Designing a minibinder for a DUF3577 domain-containing protein

The target, a DUF3577 domain-containing protein from Gammaproteobacteria: MSKPTENTTTSSATAENNRYFNEYANGIGYLNSIREFGAEGKPERYAAQVSVIQGPADNVHYEYHDLVISSETVLGVVLEHREAIEAEDANVLIRFNMANPRAKAFIYKQGERAGELGAAIGGFLTRIHSMKINGELVYEDQRTFDDHEGTPQVANG

The starting binder: MLYRLRKPFFWIRERVKGGEYLALFYDEGDYIVALLFYVDDNGNESPPLVIKFPPDYDPVDFVFDFSEYRKLL

Here is the predicted structure of the unmutated complex.
């Protein structure tokens, strides 16, 4: 019982209807982990878990984001620093852009909340403006204009 | 069943201190099977957690659920 073709049917619209509607957000957060994933016959892809900082500076809270790394520039930066990012007790702070936030529900499988419904934000990590590792600035994006690398492109803006 | 002699159609890997977590996905036609396990740096593998999904499940969604499932290992 396979239904992949129905679920993967793309629009057969004309060129005028090939527009992509994207939603963008930006934030500051801690890059906690990297997940590598892939499919047969397709290149490897990566995802980053980011604890996004929100709220007043003296009483912050965190919103967990699972972001697919869709920008080649961002991927290059993340992989260059992969060992440091994956180190125990690493403090990796990024200022970033993301695209297409999507609420994702899950069920806690263990612990005090086992069986409870949880939520996280999915999306695409499209730009890192700066990265600090343990307080030291290790990367800063010098580009001064918008870069939507890693999201569906709008050819005419 | 010896799923690991077959090539998975989708996989997830997360490196941690001392080893890595893996999820391997196989298309059985009427359902999808995921094997989730841990491999330490010496090559020792945990017993796998075996998870069945409907045949139209998109394994990309598991990338986001991975942290909760690996806690069961």
């Amino acid at each position: 019982m396979s239904k992949p073709t129905e679920n993967t049917t793309t629009s057969s619209a004309t060129a005028e209807n090939n527009r992509y509607f994207n939603e963008y957000a930006n934030g500051i957060g801690y890059l906690n982990s990297i997940r590598e994933f892939g499919a047969e016959g397709k290149p490897e892809r990566y995802a980053a878990q980011v604890s996004v900082i929100q709220g007043p500076a003296d009483n912050v809270h965190y919103e967990y984001h699972d972001l697919v790394i869709s920008s080649e520039t961002v991927l290059g930066v993340v992989l260059e620093h992969r060992e440091a990012i994956e180190a125990e007790d690493a403090n990796v702070l990024i200022r970033f852009n993301m695209a297409n936030p999507r609420a994702k529900a899950f069920i806690y499988k263990q612990g005090e909340r086992a069986g409870e419904l949880g939520a996280a934000i999915g999306g695409f990590l499209t730009r890192i403006h700066s990265m600090k590792i343990n307080g030291e600035l290790v990367y800063e994006d010098q580009r001064t204009f918008d870069d939507h690398e890693g999201t569906p492109q709008v050819a005419n803006g | 069943m010896l799923y690991r002699l077959r090539k998975p159609f989708f996989w997830i890997r997360e490196r941690v201190k001392g080893g890595e977590y893996l999820a391997l996905f196989y298309d059985e036609g009427d359902y999808i099977v995921a094997l989730l396990f841990y491999v330490d740096d010496n090559g020792n593998e945990s017993p796998p957690l075996v998870i069945k999904f409907p045949p139209d499940y998109d394994p990309v969604d598991f990338v986001f659920d991975f942290s909760e499932y690996r806690k069961l290992l």

All structures and binding effects here are predicted by computation, not measured.

The first candidate is E68I. The binder's helical Glu68 rests against target Tyr108. Is the edit worth keeping for binding?

Result: Not especially; predicted binding barely changes, so the starting binder remains the working design. Ile68 meets target Phe106 and Lys109 instead, apparently an even trade.

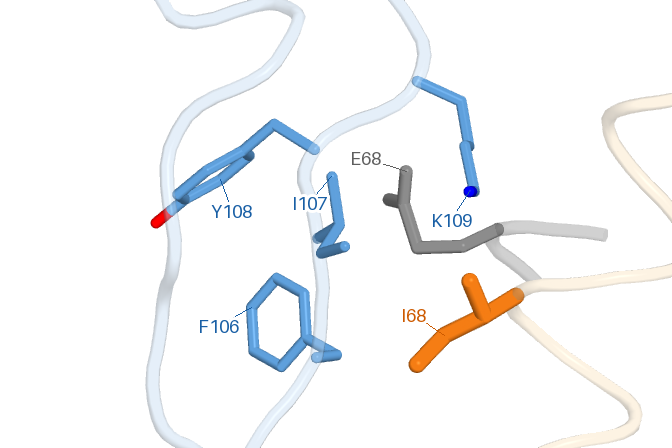
E68I beside target Phe106, Tyr108 and Lys109, with the old side chain gray, the new one orange and target residues blue. The close-ups each come from a single predicted structure, whose polar contacts are dashed; the description keeps to bonds found in a majority of the models.

S67L replaces a helix serine that hydrogen-bonds to target Arg35. Where does this variant land relative to the working design?

Result: Below it in predicted binding. Leu67 only grazes target Arg35 and Gln49. A greasy side chain probably suits these polar neighbors poorly.

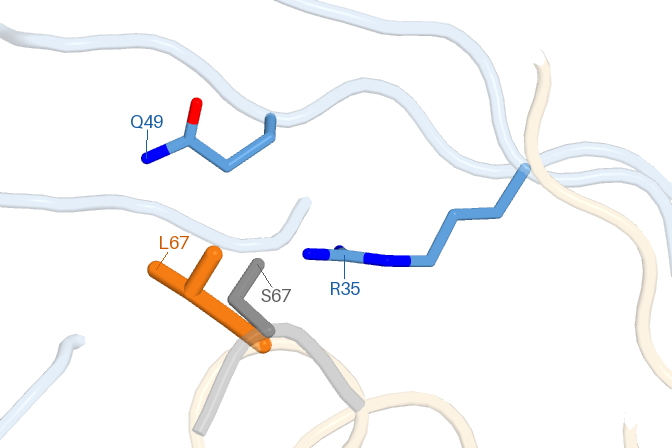
S67L with target Arg35 and Gln49.

Arg15, in the binder's first strand, lies against target Glu86. What does R15L do to affinity?

Result: It sharply lowers predicted affinity, and no reliable binding arrangement emerges. A positive charge near that acidic residue may help position the binder.

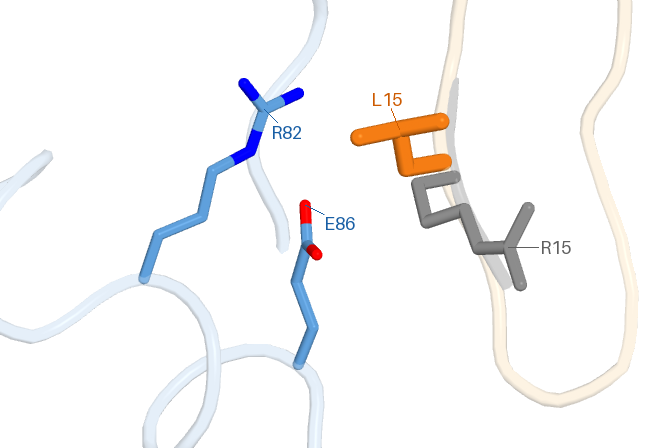
R15L overlaid on the earlier pose, with target Arg82 and Glu86.

Phe10, in the same strand, covers target Phe37, Gly38 and Ala39. Would F10Y be worth adopting?

Result: No, predicted binding declines steeply. Tyr10 touches the same residues, but the binder shifts, and its helix loses contacts with target Phe37, Asp66 and Lys104. The site may have little room for an added hydroxyl.

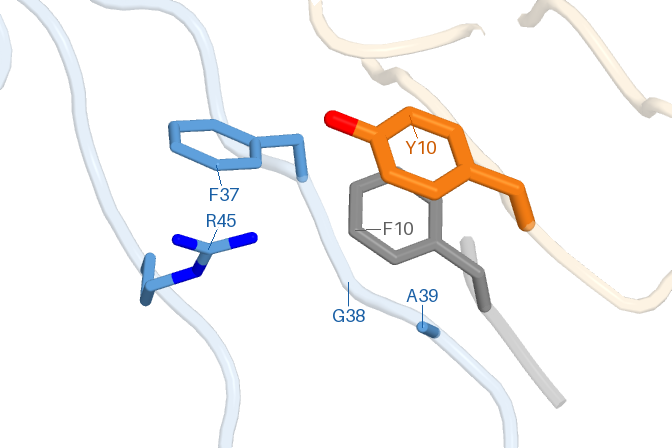
F10Y with target Phe37, Gly38, Ala39 and Arg45.

E68M returns to the binder glutamate beside target Tyr108. How does this candidate compare with the working design?

Result: On par in the predictions, and it is set aside. Met68 keeps target Tyr108 and adds Phe106, but as with isoleucine, hydrophobic contact here seems to buy little.

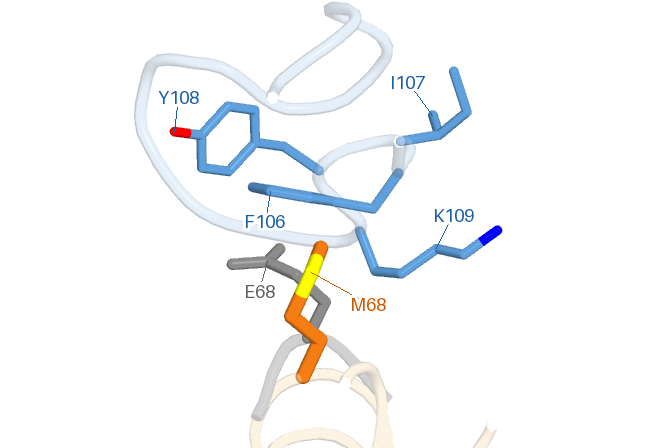
E68M with target Phe106 and Tyr108.

E68R reverses the charge of that same Tyr108-contacting glutamate. What happens to affinity?

Result: Predicted affinity rises, and E68R enters the working design. Arg68 lies against target Phe106, binder Phe64 gains target Val68, and binder Lys71 forms a backbone hydrogen bond with target Gln110. Isoleucine and methionine also reached Phe106, so the positive charge is the likelier advantage.

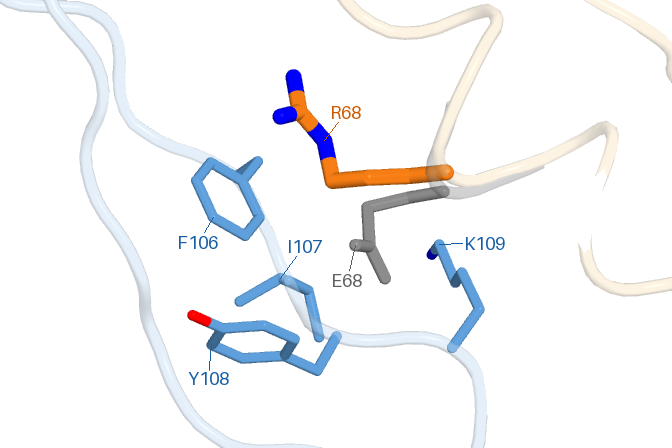
E68R with target Phe106, Tyr108 and Lys109.

Next is F9L+E14L+R68Y. In the binder's first strand, Phe9 pairs backbone to backbone with target Glu40, and Glu14 hydrogen-bonds to target Ser33 and touches Arg35. Binder Arg68 contacts target Phe106. Is this set worth keeping?

Result: No, predicted binding declines. Both leucines make only faint contact, Tyr68 meets target Gln110 and Gly111, and binder Lys17 loses its salt bridge to target Glu88. Lost polar bonds may be responsible, but no one edit can be blamed.

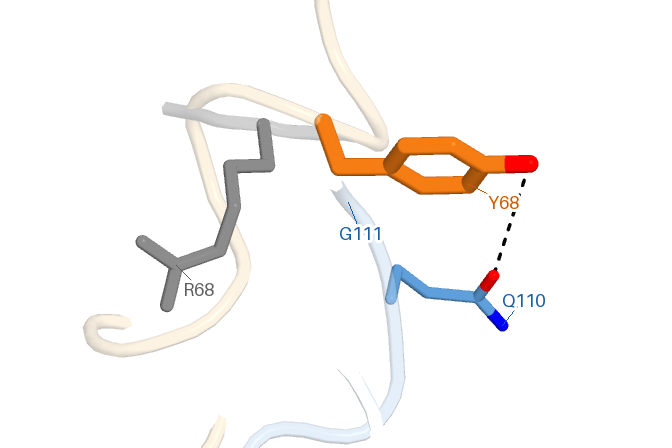
R68Y with target Gln110 and Gly111, the old binder overlaid on the new pose.

F10L+E14I+Y69M changes binder Phe10, which covers target Phe37 through Ala39; Glu14, which meets target Ser33 and Arg35; and helical Tyr69, which leans on target Lys109. Where does it land?

Result: Far below the working design in predicted binding, with no dependable placement on the target. Removing aromatic rings and a hydrogen-bonding group together may cost too much, though their shares cannot be separated.

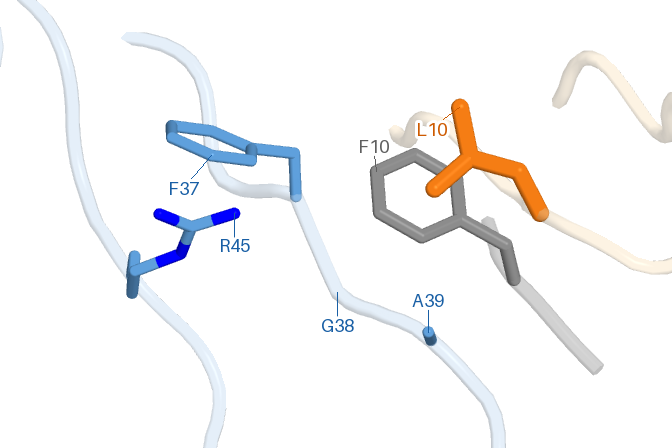
F10L with target Phe37, Gly38, Ala39 and Arg45.

F9L+V60A+K71R alters binder Phe9, backbone-paired with target Glu40, and two helix residues: Val60, which brushes target Arg45, and Lys71, which touches and backbone-bonds to target Gln110. What does it do to affinity?

Result: Predicted affinity falls sharply, and the binder's position becomes uncertain. Both candidates containing F9L fare poorly, but neither isolates it, and the contacts leave the cause open.

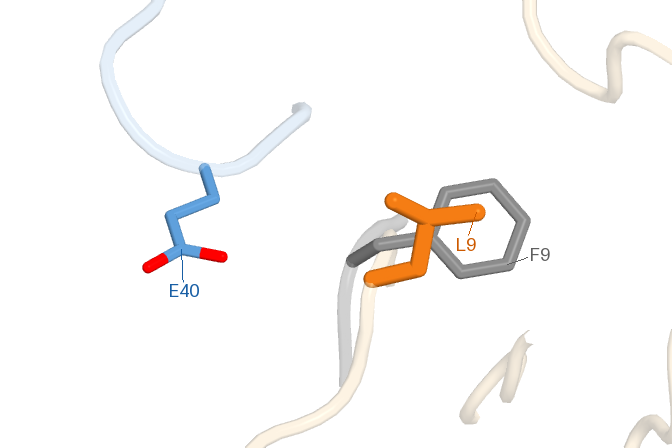
F9L overlaid on the earlier pose, with target Glu40.

Binder Ser67 has no consistent target contact in the current working design. Would S67K be worth adopting?

Result: Yes, predicted binding improves, and the edit is carried forward. Lys67 lightly touches target Asn32, Ser33 and Gln49. Binder Ile12 gains target Arg35, though binder Lys7 loses a salt bridge to target Glu40. Lysine's long reach and charged tip plausibly suit this polar patch better than leucine does.

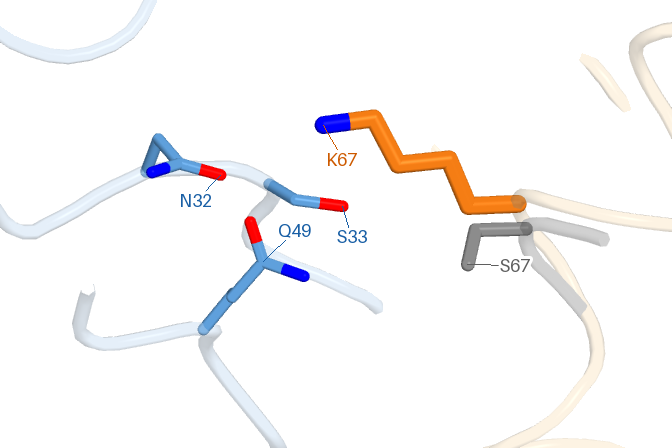
S67K with target Asn32, Ser33 and Gln49.

Consider W11Y+F37Y+D65A. Binder Trp11 touches target Glu36, Phe37, Gly38 and Glu44 and pairs with the Gly38 backbone. The binder's own Phe37, in its third strand, has no regular target contact, and its helical Asp65 skims target Phe106. Where does this candidate land?

Result: Above the working design in predicted binding, so all three edits stay. Tyr11 keeps the backbone pairing and adds a hydrogen bond to target Glu36, Ala65 settles against target Phe106, and binder Tyr37 still has no steady partner. Binder Val50 and Ile51 engage the target loop at Lys109 and Gln110, while binder Tyr69 and Lys71 lose bonds there. The tyrosine's new bond and a nonpolar neighbor for Phe106 could both help, but neither is tested alone.

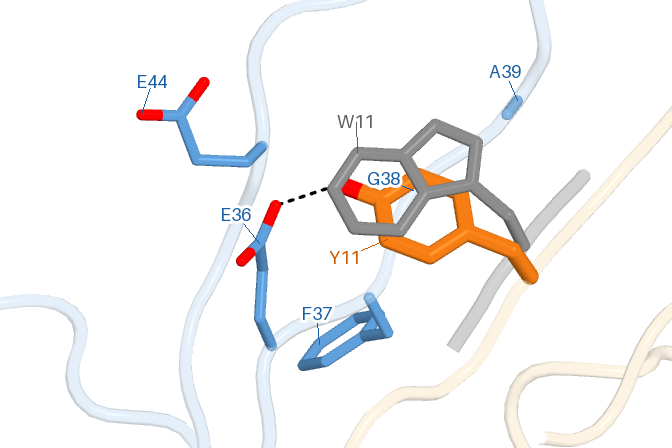
W11Y with target Glu36, Phe37, Gly38 and Glu44.

Phe66, on the binder's helix, rests against target Arg35. What does F66L do to affinity?

Result: It lowers predicted affinity. Leu66 still touches Arg35, but binder Ile12 loses that contact and binder Ile51 leaves target Lys109 and Gln110. A flat aromatic ring may support the arginine better.

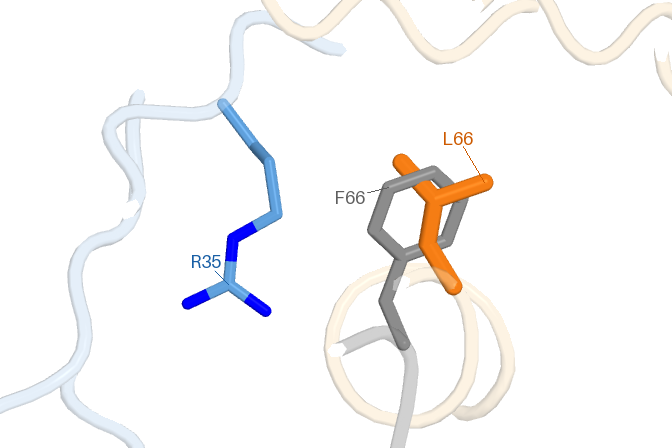
F66L with target Arg35.

Helical Val63 touches target Phe37 and hydrogen-bonds through its backbone to target Arg35. Is V63M worth keeping?

Result: No, predicted binding declines. Met63 keeps those contacts and reaches target Ala47, but binder Ile12 loses target Phe37 and binder Phe64 loses target Val68. The longer side chain probably crowds its neighbors.

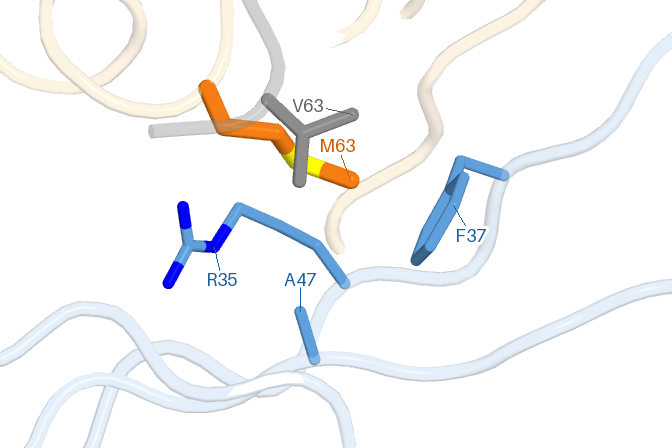
V63M with target Arg35, Phe37 and Ala47.

Phe53, in the binder's fourth strand, lies against target Lys109. How does F53D compare with the working design?

Result: Far below it in the predictions. Despite its opposite charge, Asp53 forms no lasting contact with the lysine, and binder Ala65 and Lys67 lose contacts too. The ring may both cushion the lysine's carbon chain and support the binder's fold.

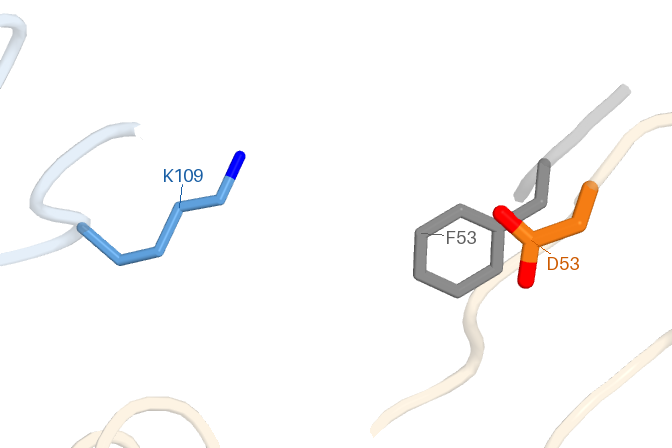
F53D with target Lys109.

Binder Tyr11 hydrogen-bonds to target Glu36, lies along Glu36 through Gly38, and pairs with the Gly38 backbone. What does Y11N do to affinity?

Result: Predicted affinity drops greatly, and no trustworthy complex emerges. Asparagine lacks the broad ring shared by tryptophan and tyrosine and favors strands less, either of which could explain the loss.

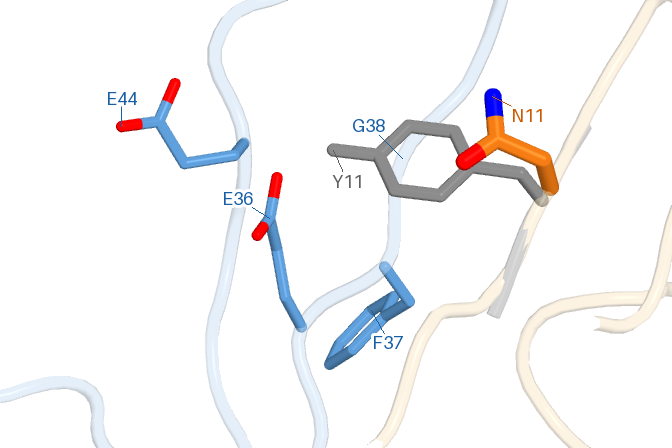
Y11N overlaid on the earlier pose, with target Glu36, Phe37, Gly38 and Glu44.

Binder Glu14 hydrogen-bonds to target Ser33 and touches both it and Arg35. Would E14M be worth adopting?

Result: No, predicted binding declines sharply. Met14 touches both residues but loses the hydrogen bond, and the binder's fourth strand loses contacts with target Lys109 and Gln110. The carboxylate seems to matter, which fits the poor showing of the candidates with leucine or isoleucine here.

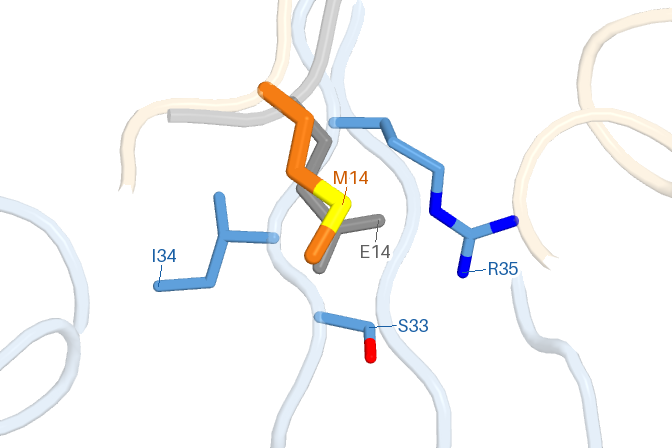
E14M with target Ser33, Ile34 and Arg35.

The best design carries W11Y+F37Y+D65A+S67K+E68R and is predicted to bind far better than the starting binder, with a confidently modelled interface: MLYRLRKPFFYIRERVKGGEYLALFYDEGDYIVALLYYVDDNGNESPPLVIKFPPDYDPVDFVFAFKRYRKLL

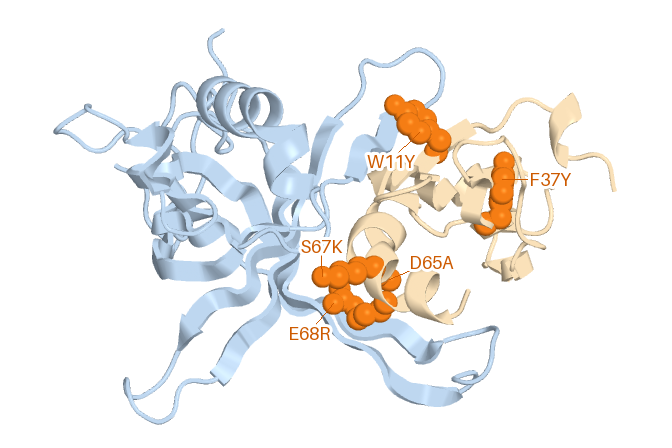
The final complex, with the target pale blue, the binder pale orange and side chains that differ from the start as orange spheres.

The predictions favor a binder whose first strand pairs with the target backbone at Glu36, Gly38 and Glu40. Along that strand they favor phenylalanine at 10 over target Phe37, an aromatic at 11 beside target Glu36, glutamate at 14 near target Ser33 and Arg35, and arginine at 15 near target Glu86.

On the binder's helix, they favor compact valine at 63, phenylalanine at 66 against target Arg35, and positive side chains at 67 and 68. In the final model, Lys67 hydrogen-bonds to target Asn32 and Gln49, and Arg68 forms a salt bridge with target Asp66 while touching Phe106 and Tyr108. In the fourth strand, they favor keeping Phe53 against target Lys109. Tyr11, Tyr37 and Ala65 are supported as improvements only as a group.

The predictions argue against hydrophobic replacements at binder positions 14, 15 and 67, a hydroxyl at 10, a longer side chain at 63, and giving up the rings at 11, 53 or 66.